A nanobody against a Leuconostoc bacteriocin immunity protein

The surface the nanobody covers on this Leuconostoc bacteriocin immunity protein is built from helices and loops, and mixes charged, polar and hydrophobic side chains. All structures here are predicted, and each effect comes from comparing computed interfaces, not from measurement. Numbering is sequential along each chain rather than by an antibody scheme.

Target: MNRKKTQFWQMVNEIATDSSSDISRQEREILAHANQNMEHGIDDIKVAEDLKYKLSEQFITQGRLSATLVPIQSELLRLYLGYGRRDNISL

Starting nanobody: QVQLVESGGGLVQAGGSLRLSCAASGFILGIEDMAWYRQAPGKEREWVAAIDIILGLIKYADSVKGRFTISRDNAKNTVYLQMNSLKPEDTAVYYCYVVLDGGYWGQGTQVTVSA

Predicted starting complex, target first:
């Protein structure tokens, strides 16, 4: 796992475990689940896909996502889910 | 970069229809979560509809369900909100929002529904 991915998961863990983080209980549980899966050695690609699913479901069903988590979802797209895949399609 | 520009607002009689557009630039619309919000005078901005293309999920606020339809046209890099059976309580500035980087809002388009 490269340095950018390692730093990403460290950030997820810091947000999930810092009681002062400005996120909802539901959002904290979503991040904690991802941390648990990473800690248990589940493949980081699969953990990232599940995390994206849960954050998007949160956004869709609650009509919002805490501002603290918007960069997390954006960085998931960059690191794991092909942000720019359509940008790289030659045509 | 990233910009969202809403259009299609205006004055319409109750029972009428409008189609709002949210044209995106600075990124290619595809996998990002997008939503429409609205803000009536003196009220907090409220969520109206959201779309996620990867999950195939679309959701509406109860107040607009069955009357509004969110959709997108990838060829035009645009998200739409079709608003039917409009009511005076739908009067608001409508904003487009994308979950990208720290989040981007459009500047809004006014919808006014007269009795």
């Amino acid at each position: 796992m490269n340095r950018k991915k390692t730093q990403f998961w460290q950030m997820v863990n810091e947000i999930a475990t810092d009681s002062s983080s400005d996120i909802s209980r539901q959002e904290r549980e979503i991040l904690a689940h991802a941390n648990q899966n990473m800690e248990h050695g589940i493949d980081d690609i699969k953990v990232a896909e599940d995390l994206k699913y849960k954050l998007s479901e949160q956004f869709i069903t609650q009509g919002r996502l805490s501002a603290t988590l918007v960069p997390i979802q954006s960085e998931l797209l960059r690191l794991y889910l092909g942000y720019g895949r359509r940008d790289n399609i030659s045509l | 970069q990233v910009q969202l520009v809403e259009s299609g607002g205006g004055l319409v009689q109750a029972g009428g229809s409008l189609r709002l557009s949210c044209a995106a630039s600075g990124f290619i619309l595809g996998i990002e979560d997008m939503a429409w919000y609205r803000q009536a005078p003196g009220k907090e901005r409220e969520w109206v509809a959201a779309i996620d293309i990867i999950l195939g999920l679309i959701k509406y606020a109860d107040s607009v369900k069955g009357r509004f339809t969110i959709s997108r046209d990838n060829a035009k890099n645009t998200v739409y909100l079709q608003m039917n059976s409009l009511k005076p309580e739908d009067t608001a500035v409508y904003y487009c929002y994308v979950v990208l980087d720290g989040g981007y809002w459009g500047q809004g388009t006014q919808v006014t529904v007269s009795a």

1. F27L shrinks a CDR1 aromatic whose contacts are unknown, since the starting nanobody has no reliable placement on the target. Set against the start, the variant's predicted binding is inferior. It too lacks a dependable pose, so contacts offer no explanation, and the start remains the incumbent.

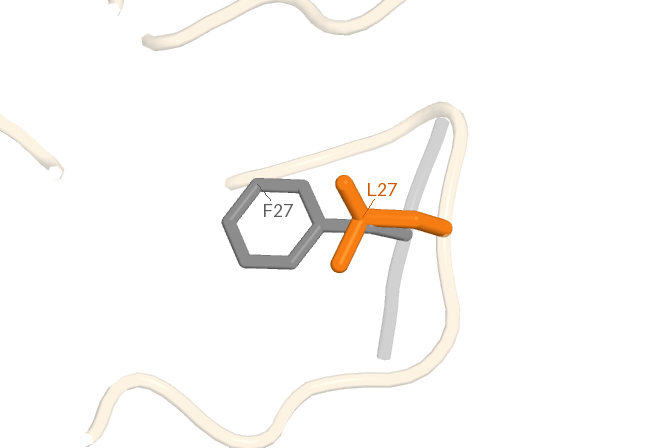
F27L, with the old binder laid onto the new pose and no target residue near enough to draw (close-ups show old side chains gray, new ones orange and target residues blue). Only one of the repeated predictions is pictured each time, with dashes for its possible hydrogen bonds; a bond that most other predictions lack is treated as absent in the text.

2. D33Q in CDR1 and G103E in CDR3 change two residues that still have no assignable partners. Our calculations indicate that the pair strongly favors complex formation, and it becomes the incumbent. Gln33 lies against target Phe59 and hydrogen-bonds to target Gln73, while Glu103 forms a salt bridge with target Arg64 and rests on target Ala67 and Val70. These anchors plausibly settle the pose, though neither mutation can be credited alone.

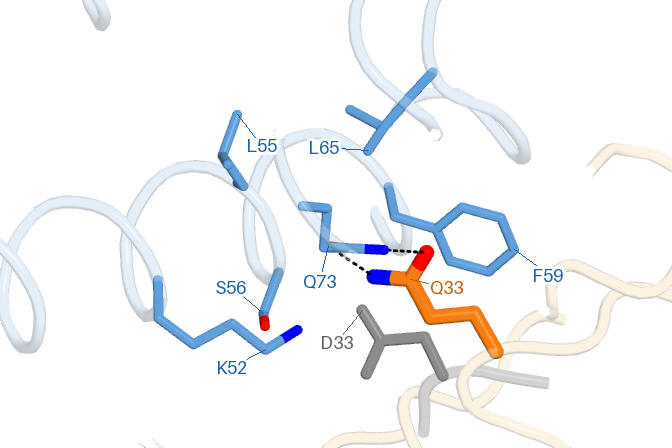
D33Q, with target Lys52, Leu55, Ser56, Phe59, Leu65 and Gln73.

3. L29T puts a small polar residue in CDR1, where leucine grazes target Tyr83. Honestly, the mutant looks like a wash in the prediction. Threonine skims the same ring, so probably little is at stake, and Leu29 stays.

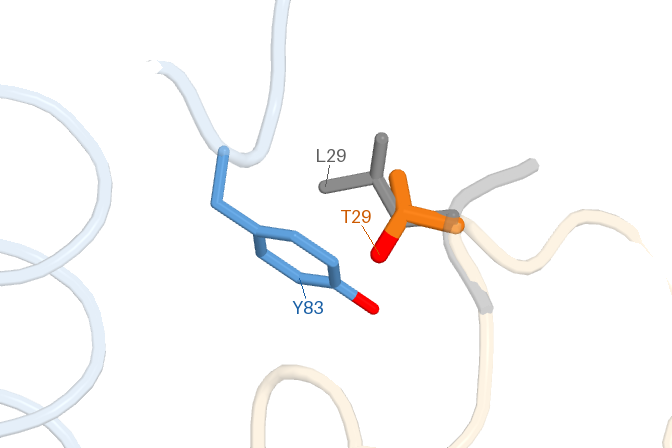
L29T beside target Tyr83.

4. E32D shortens a CDR1 acid that leans on target Leu77. Given this mutation, the nanobody is predicted to bind better, and it is carried forward. Asp32 keeps Leu77 and adds a salt bridge to target Lys52. The shorter chain apparently positions its carboxylate well enough to outweigh lost packing at target Thr61, Gly63 and Ala67.

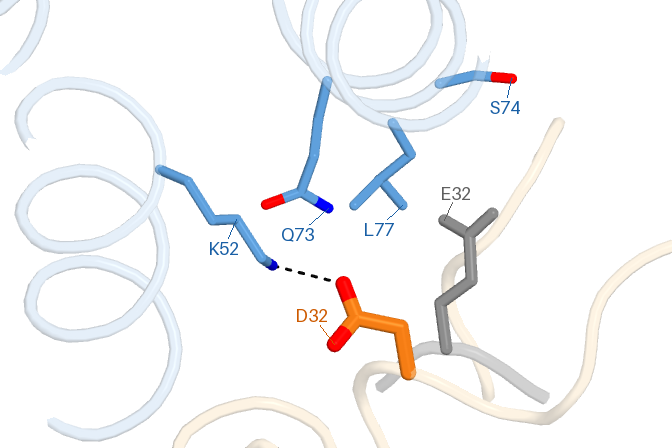
E32D, with target Lys52, Gln73, Ser74 and Leu77.

5. D52N and K59L remove two CDR2 charges. Binder Asp52 pairs with target Lys52 and hydrogen-bonds to target Ser56, and binder Lys59 lies along target Ile60 and Thr61. Compared with the incumbent, modelled binding is far inferior, and both mutations are dropped. No reliable pose survives. Losing the salt bridge is an attractive explanation, but K59L could contribute too.

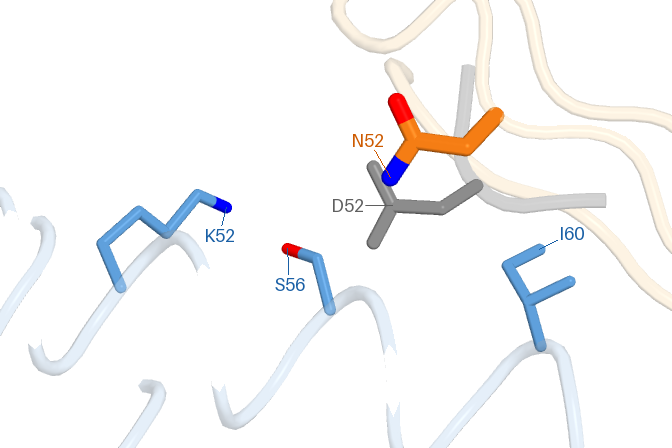
D52N, with target Lys52, Ser56 and Ile60.

6. I28R and I58R replace a CDR1 isoleucine with no lasting target contact and a CDR2 isoleucine that brushes target Ile60. The calculations find the pair neutral toward complex formation. Neither arginine engages further, presumably because both sit outside the working interface. The incumbent stands.

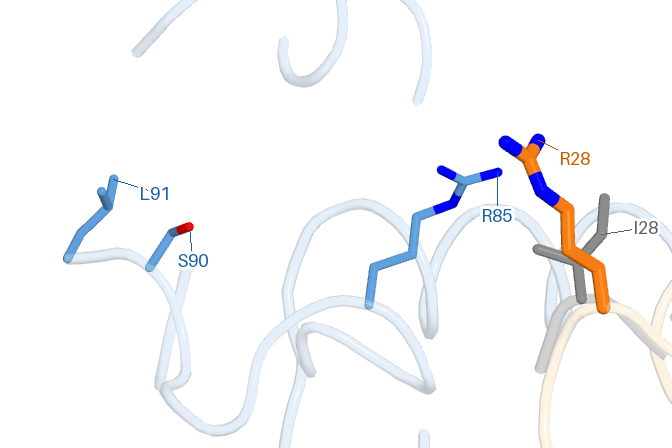
I28R, with target Arg85, Ser90 and Leu91.

7. D32Y replaces the CDR1 aspartate touching target Lys52 and Leu77, and L55D replaces a CDR2 leucine lying against target Tyr53 and Ser56. Frankly, the modelled mutant looks like a step backward, and it is discarded. Tyr32 spreads over target Ser74, Leu77 and Tyr83. Asp55 pairs with target Lys52, but the bridges from binder positions 32 and 52 are gone, as is some packing on target Phe59 and Thr61. The new bridge seems a poor substitute.

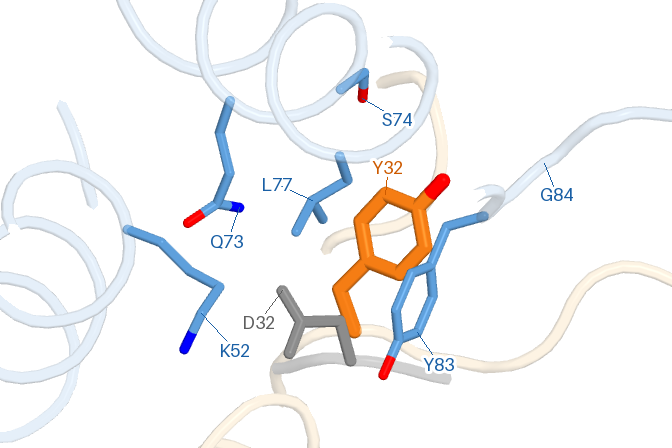
D32Y, with target Lys52, Gln73, Ser74, Leu77, Tyr83 and Gly84.

8. L57R lengthens and charges a CDR2 residue resting on target Ser56 and Ile60. With it, the nanobody is expected to bind no differently. Arginine keeps Ile60, reaches target Tyr53 and Glu57, and hydrogen-bonds to Ser56 and the Tyr53 backbone. The cost of ordering and desolvating it may cancel those gains. Leu57 stays.

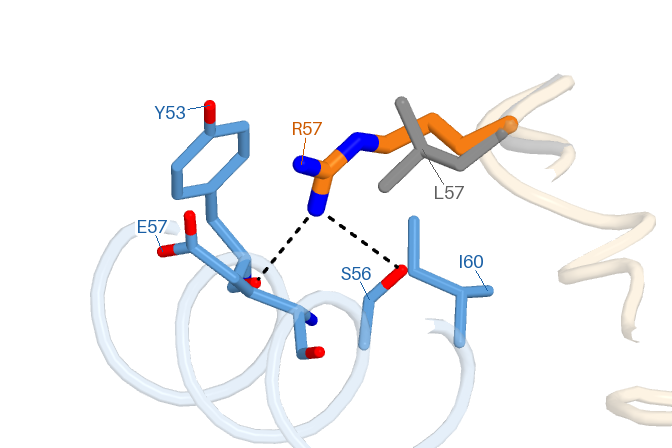
L57R, with target Tyr53, Ser56, Glu57 and Ile60.

9. L57Y swaps the same leucine, over target Ser56 and Ile60, for an aromatic. Next to the incumbent, its computed binding is much poorer, so it is rejected. Tyrosine meets target Tyr53 and Ile60 but leaves Ser56, and other binder residues lose packing on target Phe59, Thr61 and Gln62. A rigid ring may lever this region away where flexible arginine can adapt.

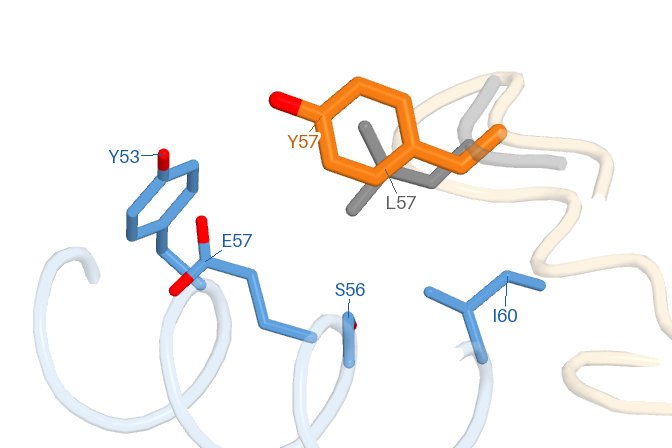
L57Y, with target Tyr53, Ser56, Glu57 and Ile60.

10. Q33N shortens the CDR1 amide that contacts target Phe59 and Gln73. The calculations indicate no real effect on complex formation. Asparagine preserves both the packing and the hydrogen bond, suggesting that either length serves. Gln33 is retained.

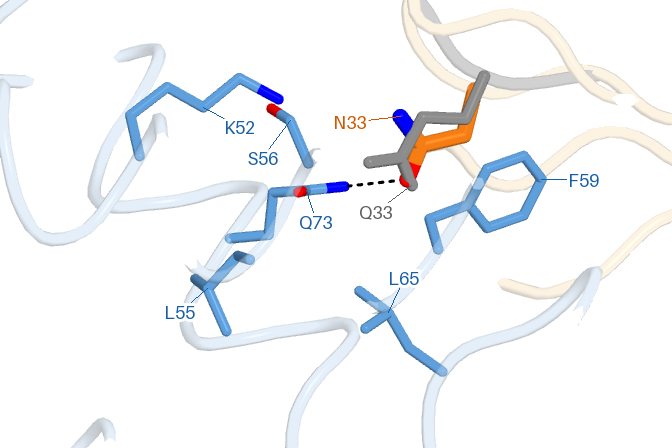
Q33N, with target Lys52, Leu55, Ser56, Phe59, Leu65 and Gln73.

11. I28L moves the branch of a CDR1 side chain that has no persistent target partner. In the model, this honestly looks like a draw. Leucine finds no partner either, consistent with a bystander position, and is not kept.

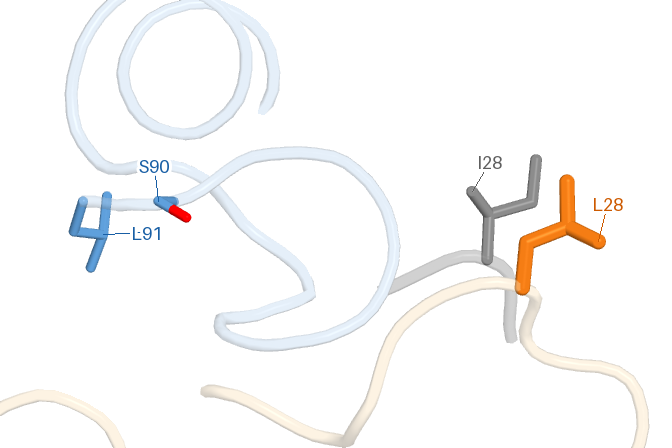
I28L, with target Ser90 and Leu91.

12. I51L makes the same swap in CDR2, at the fringe of target Phe59 and Ile60. So mutated, the nanobody is predicted to bind much as before. Leucine is equally peripheral, which probably explains the indifference, and Ile51 stays.

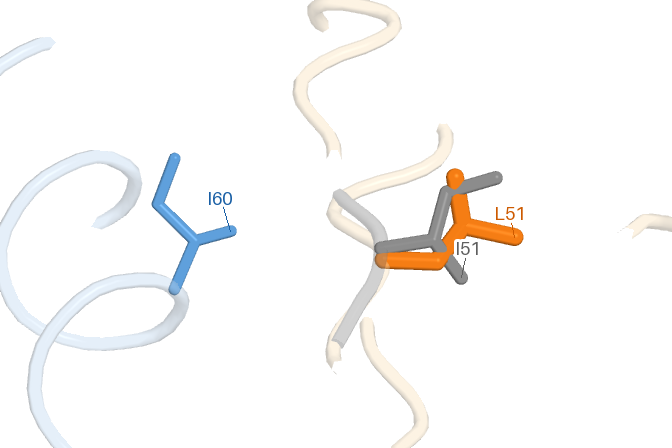
I51L beside target Ile60.

13. D101T neutralizes a CDR3 acid in glancing contact with target Val70 and Ser74. Its predicted binding is indistinguishable from the incumbent's, and it is set aside. Threonine makes the same faint contacts, so the charge appears dispensable.

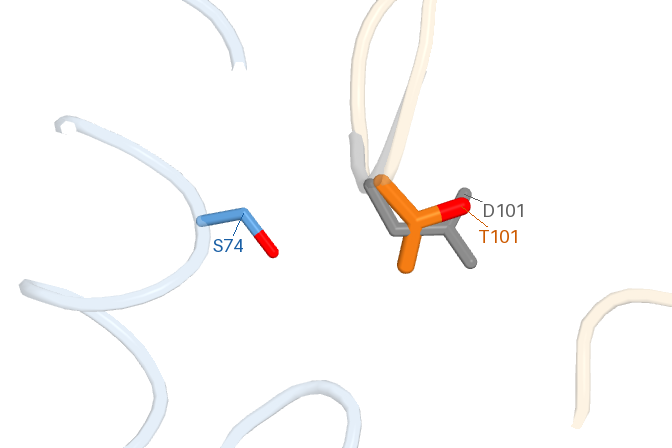
D101T beside target Ser74.

14. D101E instead extends that acid at the edge of target Val70 and Ser74. Our calculations show it to be neutral. Glutamate still only skims them, and although binder Leu29 and Trp47 gain packing on target Tyr83 and Thr61 respectively, no benefit registers. Asp101 remains.

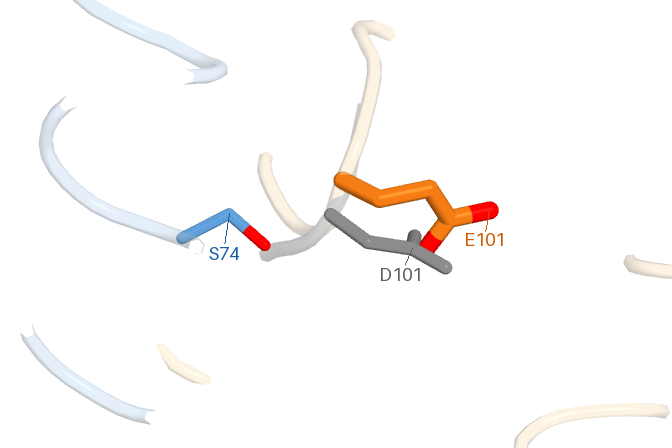
D101E beside target Ser74.

15. L29F and L55F enlarge two leucines, the first in CDR1, now grazing target Ile89, the second in CDR2 against target Tyr53 and Ser56. Candidly, the prediction looks like a tie. Phe29 and the neighboring backbone engage target Tyr83, while Phe55 trades Ser56 for target Lys52, and binder Lys59 leaves target Thr61. Gains and losses may balance, and neither mutation is kept.

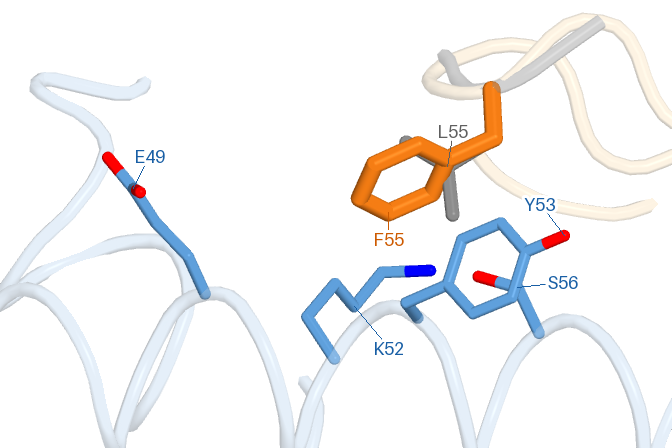
L55F, with target Glu49, Lys52, Tyr53 and Ser56.

16. M34V puts a compact, branched residue in CDR1, where methionine only just reaches target Phe59. Given valine, the nanobody is expected to bind better, and this becomes the incumbent. Val34 is just as marginal, but binder Leu29 and Leu100 now meet target Tyr83 and binder Ala35 regains target Gly63, while Asp32 slips off target Leu77. The effect is probably indirect, through how the loops sit.

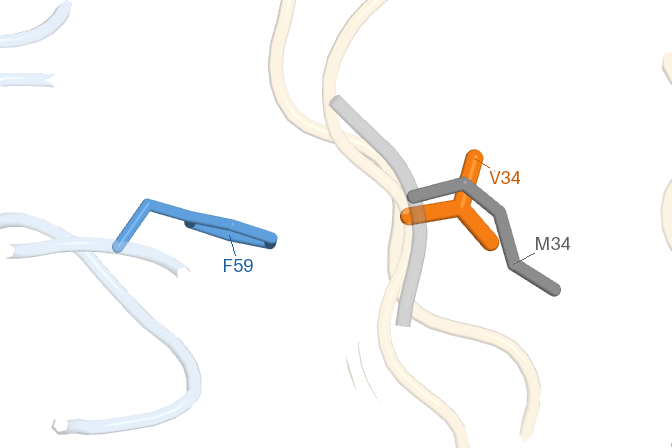
M34V beside target Phe59.

17. L55D, on its own, replaces the CDR2 leucine now touching target Lys52, Tyr53 and Ser56. Modelled binding matches the incumbent's, and Leu55 stays. Aspartate bridges to Lys52 and hydrogen-bonds to Ser56, and the binder gains contacts with target Arg85 and Arg86, all without net benefit. This points to D32Y as the likelier liability in design 7, although the background now differs.

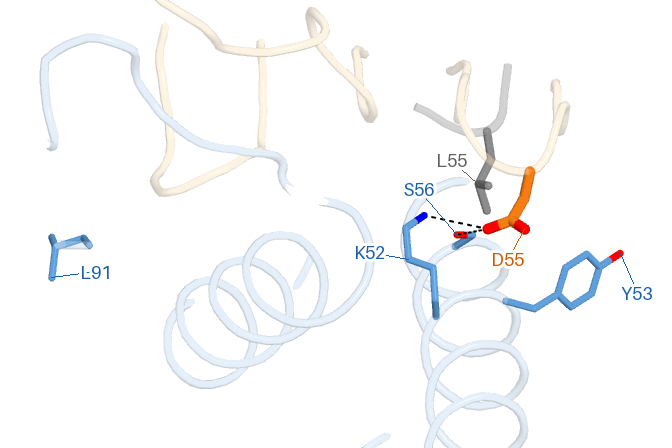
L55D, with target Lys52, Tyr53, Ser56 and Leu91.

The best overall is design 16, carrying E32D, D33Q, M34V and G103E. It has a confidently modelled interface and is predicted to bind far better than the start.

Final nanobody: QVQLVESGGGLVQAGGSLRLSCAASGFILGIDQVAWYRQAPGKEREWVAAIDIILGLIKYADSVKGRFTISRDNAKNTVYLQMNSLKPEDTAVYYCYVVLDGEYWGQGTQVTVSA

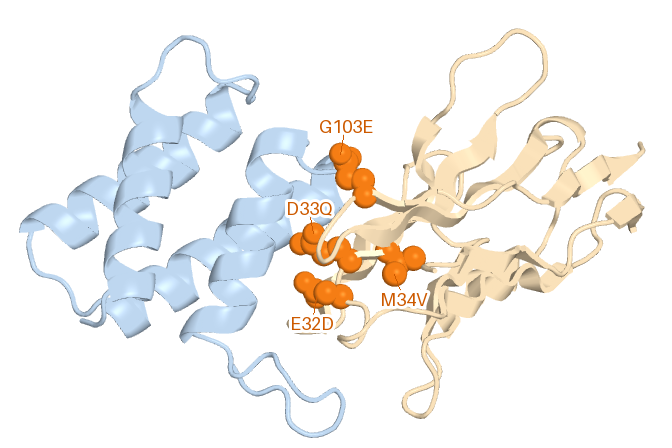
The final complex, target pale blue and binder pale orange, with side chains that differ from the start as orange spheres.

The predictions favor acids facing two of the target's basic residues: binder Asp32 and Asp52 at Lys52, and binder Glu103 at Arg64. Between them, target Phe59 and Ile60 take close packing from binder residues including Ala35, Ala50, Leu57, Tyr97 and Val99. An amide at binder position 33 covers Phe59 while hydrogen-bonding to target Gln73. Framework Tyr37 and Trp47 meet the target around Gly63, and binder Leu29, Ile54 and Leu100 gather at target Tyr83, apparently helped by a compact valine at binder position 34.

The models argue against tyrosine at binder position 57, probably also at 32, and against removing the charges of binder Asp52 and Lys59 together. Binder positions 28, 29, 51, 55, 58 and 101 tolerate the substitutions tried, and extra contacts alone are no guarantee of better predicted binding.